# Shaping a minibinder against a NadR/Ttd14 AAA domain

The target is a NadR/Ttd14 AAA domain-containing protein from the Bacteroidota/Chlorobiota group: MLKIAIVGAESTGKSDLAQNLAKHFKTVWIEEYARKYLEHKIEKYTYDDILSIAQEQYYQAQEAIQNYQDKEYIFFDTELLVTKIWAEYVFGKCHSWILDTLPTQNYDFYLLTNIDLPWEEDPLREHPEPEKRIELHNLYKQNLIDLGFPFAEISGIGNERVEYAIDIIRNLTINRKKA

The starting binder has 69 residues: MSPRLRELERIYREVAASGLSPEEKLDRFRARAADLLRSFSPEEYEDPEIQALFVARYVALREELEEAQ

This is the structural model for those sequences.
Amino acid sequence: MLKIAIVGAESTGKSDLAQNLAKHFKTVWIEEYARKYLEHKIEKYTYDDILSIAQEQYYQAQEAIQNYQDKEYIFFDTELLVTKIWAEYVFGKCHSWILDTLPTQNYDFYLLTNIDLPWEEDPLREHPEPEKRIELHNLYKQNLIDLGFPFAEISGIGNERVEYAIDIIRNLTINRKKA
Amino acid sequence: MSPRLRELERIYREVAASGLSPEEKLDRFRARAADLLRSFSPEEYEDPEIQALFVARYVALREELEEAQ
């Protein structure tokens, strides 16, 4: 089983990509928990809310790995790198639990969604400035490199974007068997 | 990419031949492979096929460690 995480800045189409990949490969995808958590918050979220989100996302991911061991692939819409970058970007710090647990997740490959997608409105999210999206993309890329996590940047729009990601993932399977 | 794959295979052989427990072998192999990835040039990072080839070989060798018991 290959565990593939999708990361990237807000409004770069992570969830759509994860869902379409799961459909193509006839498997499951794990939704970003933050959206569900924050929709129920009356007050502005705090630094500690990020930890609560990270822990639940992590446990749901671990549960899926155990429950779907027969699948060749599982796709994860976000993981602890996302909550690390979120905590650092907004609050300038990150809980030690997130930092200590991040390297233990053992995802096999990362898909980093690129900012070259046309900007689209999301009624549940603030409208991020283009400069902010570039900054966040660079933070994701640098963190992946620093952590030694293998990744590919996913560019393109619509169906071409999904087809590009499918080709990358197929190469993981084909080359694995040839090795 | 051949030098990167040869280095990964050398790391595998060193870890497989070690006196470490099966779990420690897996942890050591993962850590050494991540170190190797961190050494990739910018050109290697920008080429998704190079990343995919490296990961595919890593997964195959990791599975051999798991099967060796």

Binder helix 4 lies across target Phe109, Pro150 and the helix bearing Leu172, Asn175 and Arg176. Helices 2 and 3 meet the target from Ile145 to Phe151. Met1, Leu2, Lys3 and residues numbered above 69 are the target's; all others named are the binder's.

All structures and binding effects here are computed, not measured. Each round modifies the reference, the best design so far.

## Round 1: Ala56Gln, Arg62Tyr

Problem: Ala56 touches Leu172, Asn175 and Arg176, while Arg62 forms a salt bridge with Asp108. What do glutamine and tyrosine change?

Solution: Predicted binding is essentially unchanged, and the reference stays. Gln56 hydrogen-bonds to the Asn171 backbone, perhaps offsetting the lost salt bridge, while Tyr62 finds no steady partner.

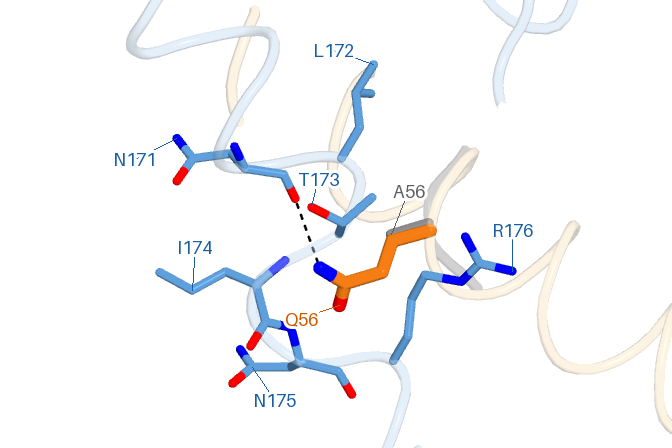
Ala56Gln near Asn171 and Leu172, with the old side chain gray, the new orange and target residues blue. The close-ups each come from a single predicted structure, whose polar contacts are dashed; only those that persist from model to model count as bonds in the text.

## Round 2: Val55Asp, Ala60Ser, Arg62Lys

Problem: Val55 rests against Phe109, Pro150 and Leu172, Ala60 grazes Arg176, and Arg62 pairs with Asp108. How do these polar replacements fare?

Solution: The modelled interface deteriorates sharply, with no reliable placement. Burying aspartate's charge among hydrophobic residues is the likeliest cause.

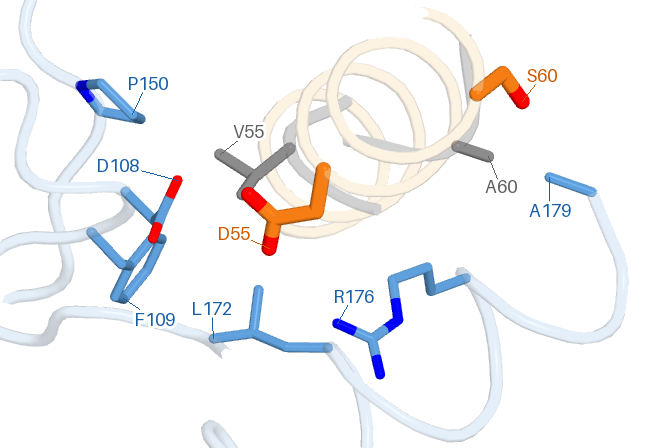
Val55Asp and Ala60Ser, overlaid on the reference pose, near Phe109, Pro150 and Arg176.

## Round 3: Arg30Tyr, Tyr45Arg

Problem: Arg30 hydrogen-bonds to Asn106, and Tyr45 leans on Ile145 and Phe151. Can they trade side chains?

Solution: The variant underperforms badly in silico, and its position is uncertain. Arginine probably suits the greasy patch poorly, though Tyr30 may contribute.

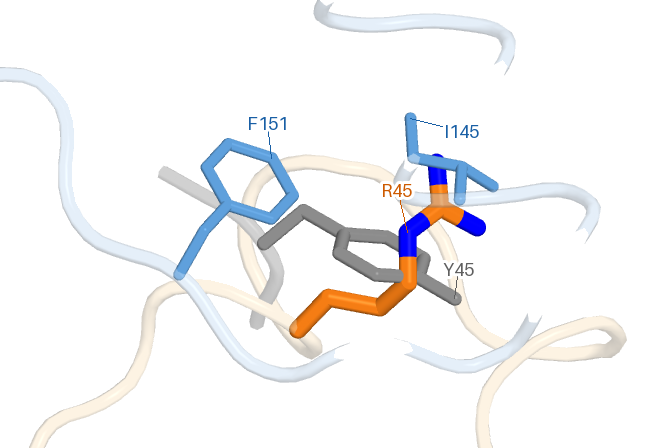
Tyr45Arg, overlaid on the reference pose, beside Ile145 and Phe151.

## Round 4: Arg38Tyr, Glu49Ser

Problem: Arg38 lies along Asp146 to Gly148, hydrogen-bonding to the Leu147 backbone; Glu49 has no lasting contact. What follows from replacing both?

Solution: Predicted binding is greatly reduced, without a dependable pose. Tyrosine may be unable to reproduce arginine's flexible reach to the backbone.

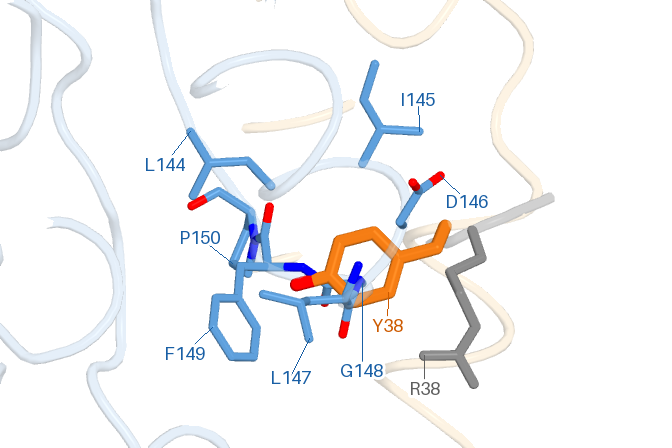
Arg38Tyr, overlaid on the reference pose, beside Asp146, Leu147 and Gly148.

## Round 5: Ala52Ser, Ala56Leu

Problem: Ala52 brushes Asn171 and Leu172, and Ala56 sits against the same target helix. Is there room for serine and leucine?

Solution: The pair is predicted to destabilize the complex. No trustworthy pose emerges to show which substitution is responsible.

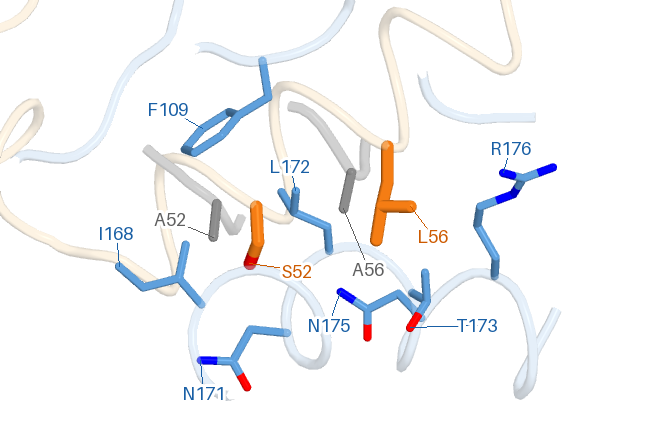
Ala56Leu and Ala52Ser near Asn171, Leu172 and Asn175.

## Round 6: Ala52Glu, Arg57His

Problem: Ala52 only just reaches the target, and Arg57 touches Ala179. What do glutamate and histidine offer?

Solution: The variant performs about as well in silico, so the reference stays. Glu52 meets Ile168 and Leu172 and hydrogen-bonds to Asn171; His57 still touches Ala179. Placing a charge beside hydrophobic residues may cancel the gain.

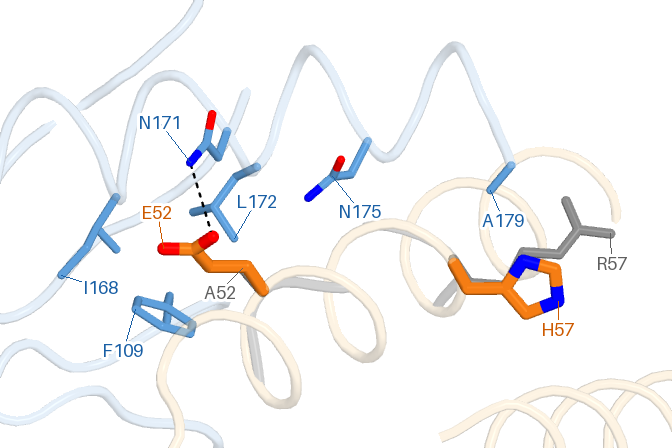
Ala52Glu and Arg57His near Ile168, Asn171 and Ala179.

## Round 7: Ala34Val, Leu37Phe

Problem: On helix 2, both residues contact Gly148, and Leu37 also reaches Pro150. Does extra bulk matter?

Solution: Predicted binding hardly moves, and neither substitution is kept. Val34 stays on Gly148 while Phe37 spreads onto Phe149 and Phe151, so broader contact need not bring a benefit.

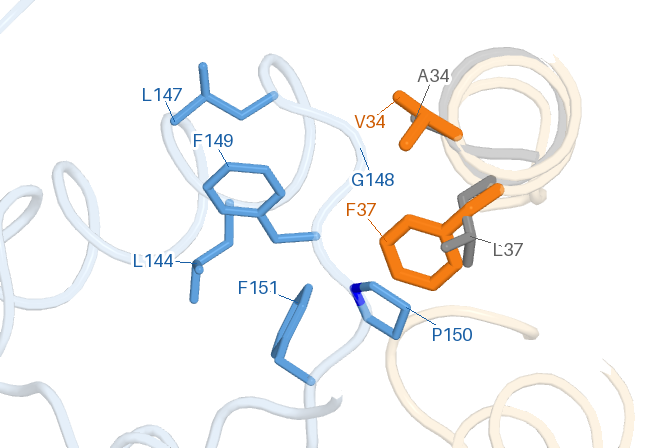
Leu37Phe and Ala34Val beside Gly148 through Phe151.

## Round 8: Val59Ala, Ala60Ser

Problem: Val59 nestles against target Leu2 and Arg176, which Ala60 skims. What happens with alanine and serine here?

Solution: The modelled interface deteriorates greatly, leaving no convincing arrangement. Trimming valine plausibly removes useful packing, but Ser60 also appeared in round 2 and may share responsibility.

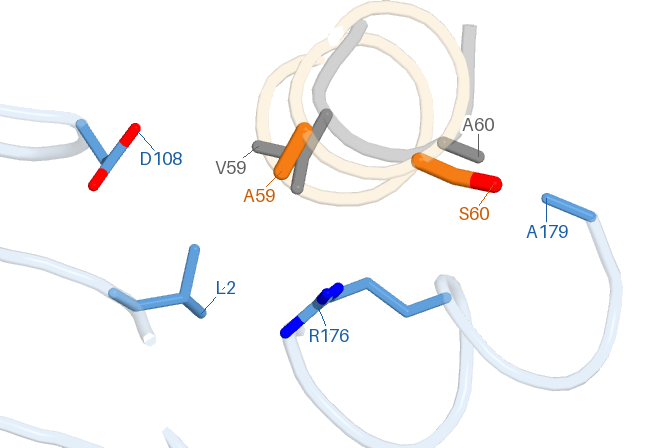
Val59Ala and Ala60Ser near target Leu2 and Arg176.

## Round 9: Gln51Lys, Ala52Pro

Problem: Gln51 lightly touches Phe109, Pro150 and Phe151, and Ala52 skirts Asn171 and Leu172. How does helix 4 take lysine and proline?

Solution: A large destabilization is predicted, with no settled pose. Proline may distort the helix, and lysine brings charge toward hydrophobic residues.

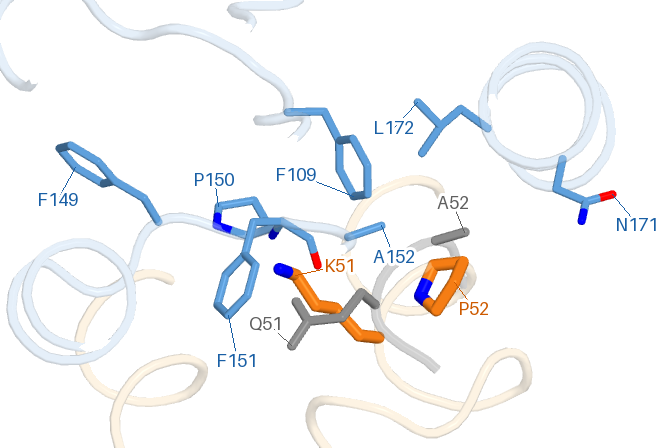
Gln51Lys and Ala52Pro, overlaid on the reference pose, near Phe151 and Leu172.

## Round 10: Arg30His, Leu37Asn, Val55Ile

Problem: Arg30 bonds to Asn106, Leu37 covers Gly148 and Pro150, and Val55 meets Phe109, Pro150 and Leu172. What does this trio do?

Solution: It underperforms heavily in silico and cannot be placed reliably. Asn37 gives up hydrophobic surface and Ile55 may crowd its site, but neither effect is isolated.

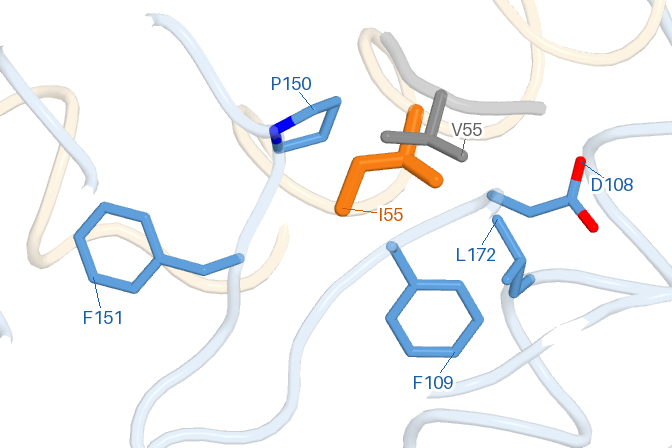
Val55Ile near Phe109, Pro150 and Leu172.

## Round 11: Phe54Leu, Ala56Ile

Problem: Phe54 makes no steady contact, while Ala56 faces Leu172, Asn175 and Arg176. What do branched aliphatic side chains bring?

Solution: The modelled interface improves greatly, and this becomes the reference. The binder shifts: Leu54 reaches Pro150, Ile56 lies against Asn175 and Arg176, and Arg30 gains Phe149 and the Pro103 backbone. Glu46 loses its salt bridge to Lys141. A better overall fit, possibly from both substitutions, seems to outweigh that loss.

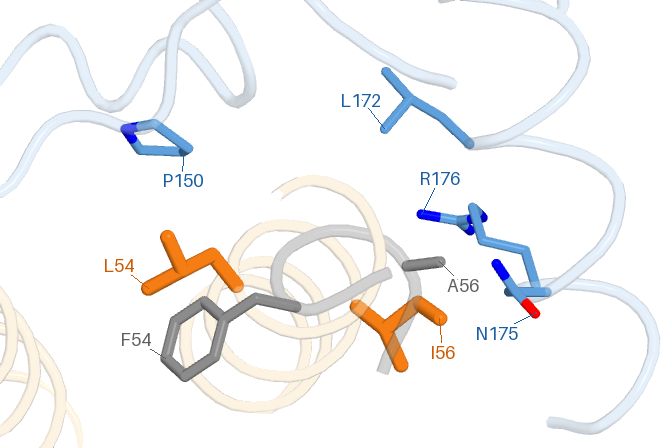
Ala56Ile and Phe54Leu near Pro150, Asn175 and Arg176.

## Round 12: Tyr45Leu, Val55Ala

Problem: Tyr45 covers Ile145 and Phe151, and Val55 touches Phe109, Pro150 and Leu172. What if both shrink?

Solution: Predicted binding is much improved, and both substitutions carry forward. Leu45 keeps tyrosine's partners, Ala55 releases Leu172, and Gln51 now rests on Phe151, although hydrogen bonds to Asn106 disappear. Smaller side chains may let the helices seat more comfortably.

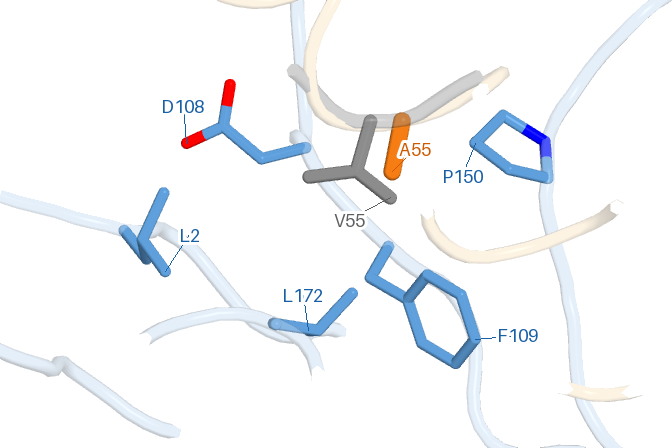
Val55Ala near Phe109, Pro150 and Leu172.

## Round 13: Leu37Ile, Ile56Leu, Arg62Ser

Problem: Leu37 now contacts Ile145 and Gly148; Ile56 contacts Asn175 and Arg176. Arg62 engages target Met1, Lys3, Asn106 and Asp108. What do two isomer swaps and a serine do?

Solution: They are predicted to destabilize the complex severely, and the pose is unresolved. Serine probably cannot span arginine's contacts, and Leu56 again appears in a weaker model, hinting that branching matters.

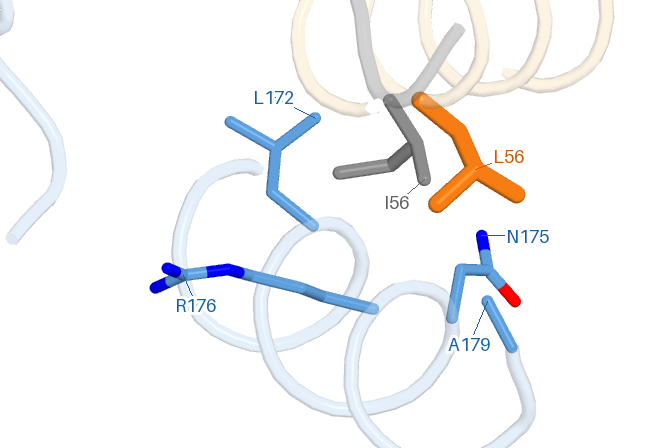
Ile56Leu near Leu172, Asn175 and Arg176.

## Round 14: Leu36Phe, Ala52Val, Glu67Ala

Problem: Ala52 now touches Asn175, whereas Leu36 and Glu67 have no steady partners. How does this combination fare?

Solution: It outperforms the reference in silico and replaces it. Val52 adds Phe109, Asn171 and Leu172, Pro48 meets Ile168, and Arg30 bonds to the Tyr107 backbone. Valine's hydrophobic packing is the likeliest contributor, though Phe36 and Ala67, still away from the target, could act indirectly.

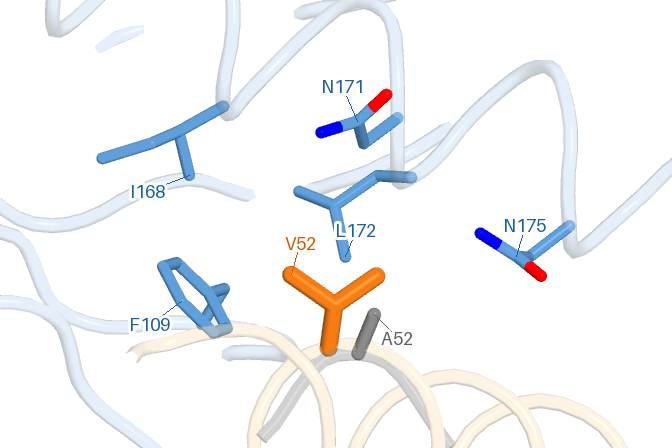
Ala52Val near Phe109, Asn171, Leu172 and Asn175.

## Round 15: Ala34Lys, Ala55Phe

Problem: Ala34 sits by Asp146, and Ala55 by Phe109 and Pro150. What do larger residues accomplish?

Solution: Predicted binding is sharply reduced. Lys34 adds Leu147, and Phe55 extends to target Leu2, Asp108, Leu172 and Arg176. Yet Arg30 and Arg38 lose their backbone bonds to Tyr107 and Asp146, suggesting that the ring wedges the binder out of position.

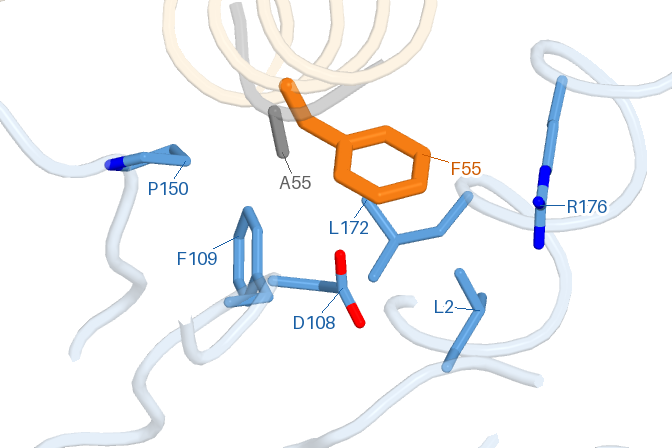
Ala55Phe amid Phe109, Pro150, Leu172 and Arg176.

## Round 16: Gln51Phe, Leu54Phe, Ile56Tyr

Problem: Gln51 hydrogen-bonds to the Phe151 backbone, Leu54 touches Pro150, and Ile56 meets Leu172, Asn175 and Arg176. How do aromatic rings compare?

Solution: The modelled interface deteriorates markedly. Phe51 and Phe54 spread around Pro150, and Tyr56 bonds to the Ala179 backbone. However, Gln51's hydrogen bond vanishes and helix 2 loses contacts, perhaps displaced by the bulk.

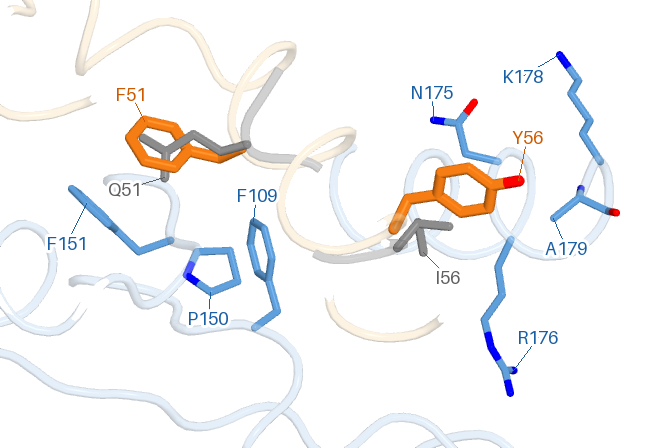
Ile56Tyr and Gln51Phe near Phe151, Arg176 and Ala179.

## Round 17: Ala34Leu, Arg38Ala, Ala55Met

Problem: Ala34 touches Asp146, which Arg38 holds through a salt bridge and a backbone hydrogen bond. Ala55 faces Phe109 and Pro150. What do nonpolar replacements yield?

Solution: The variant underperforms by a wide margin in silico. Leu34 moves to Leu147 and Gly148, Met55 reaches Leu172, and Ala38 has no steady contact. Losing arginine's hold and crowding position 55 may both contribute.

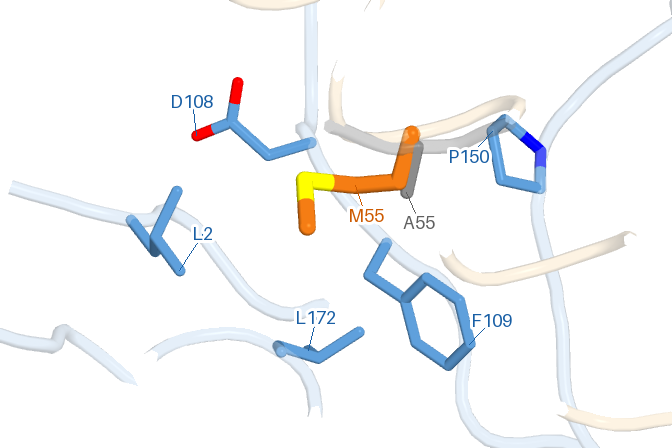
Ala55Met near Phe109, Pro150 and Leu172.

## What the target wants

The best design comes from round 14 and carries Leu36Phe, Tyr45Leu, Ala52Val, Phe54Leu, Val55Ala, Ala56Ile and Glu67Ala. Its interface is confidently modelled, and its predicted binding far exceeds that of the start.

Its sequence is: MSPRLRELERIYREVAASGLSPEEKLDRFRARAADFLRSFSPEELEDPEIQVLLAIRYVALREELEAAQ

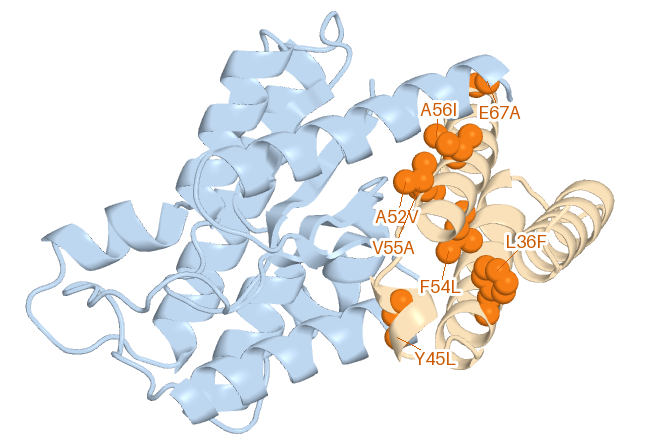
The final complex, with the target pale blue, the binder pale orange and substituted side chains as orange spheres.

Because substitutions came in groups, individual preferences remain inferences. The predictions favor compact hydrophobic residues on binder helix 4: Val52 and Ile56 against the Leu172 helix, Leu54 on Pro150, a small Ala55 against Phe109 and Pro150, and Val59 beside target Leu2. Leu37 and Leu45 suit the patch around Ile145.

They also favor keeping polar residues that reach the target's backbone: Arg30 to Tyr107 and Gly148, Arg38 to Asp146, and Gln51 to Phe151. Arg62 and Glu63 form salt bridges with Asp108 and Arg176, though the former appears dispensable in round 1.

The models argue against charge at 45 or 55, bulk at 55, proline at 52, leucine at 56 and clustered aromatic rings on helix 4. Added contacts seem to help only when they preserve the fit of the rest of the binder.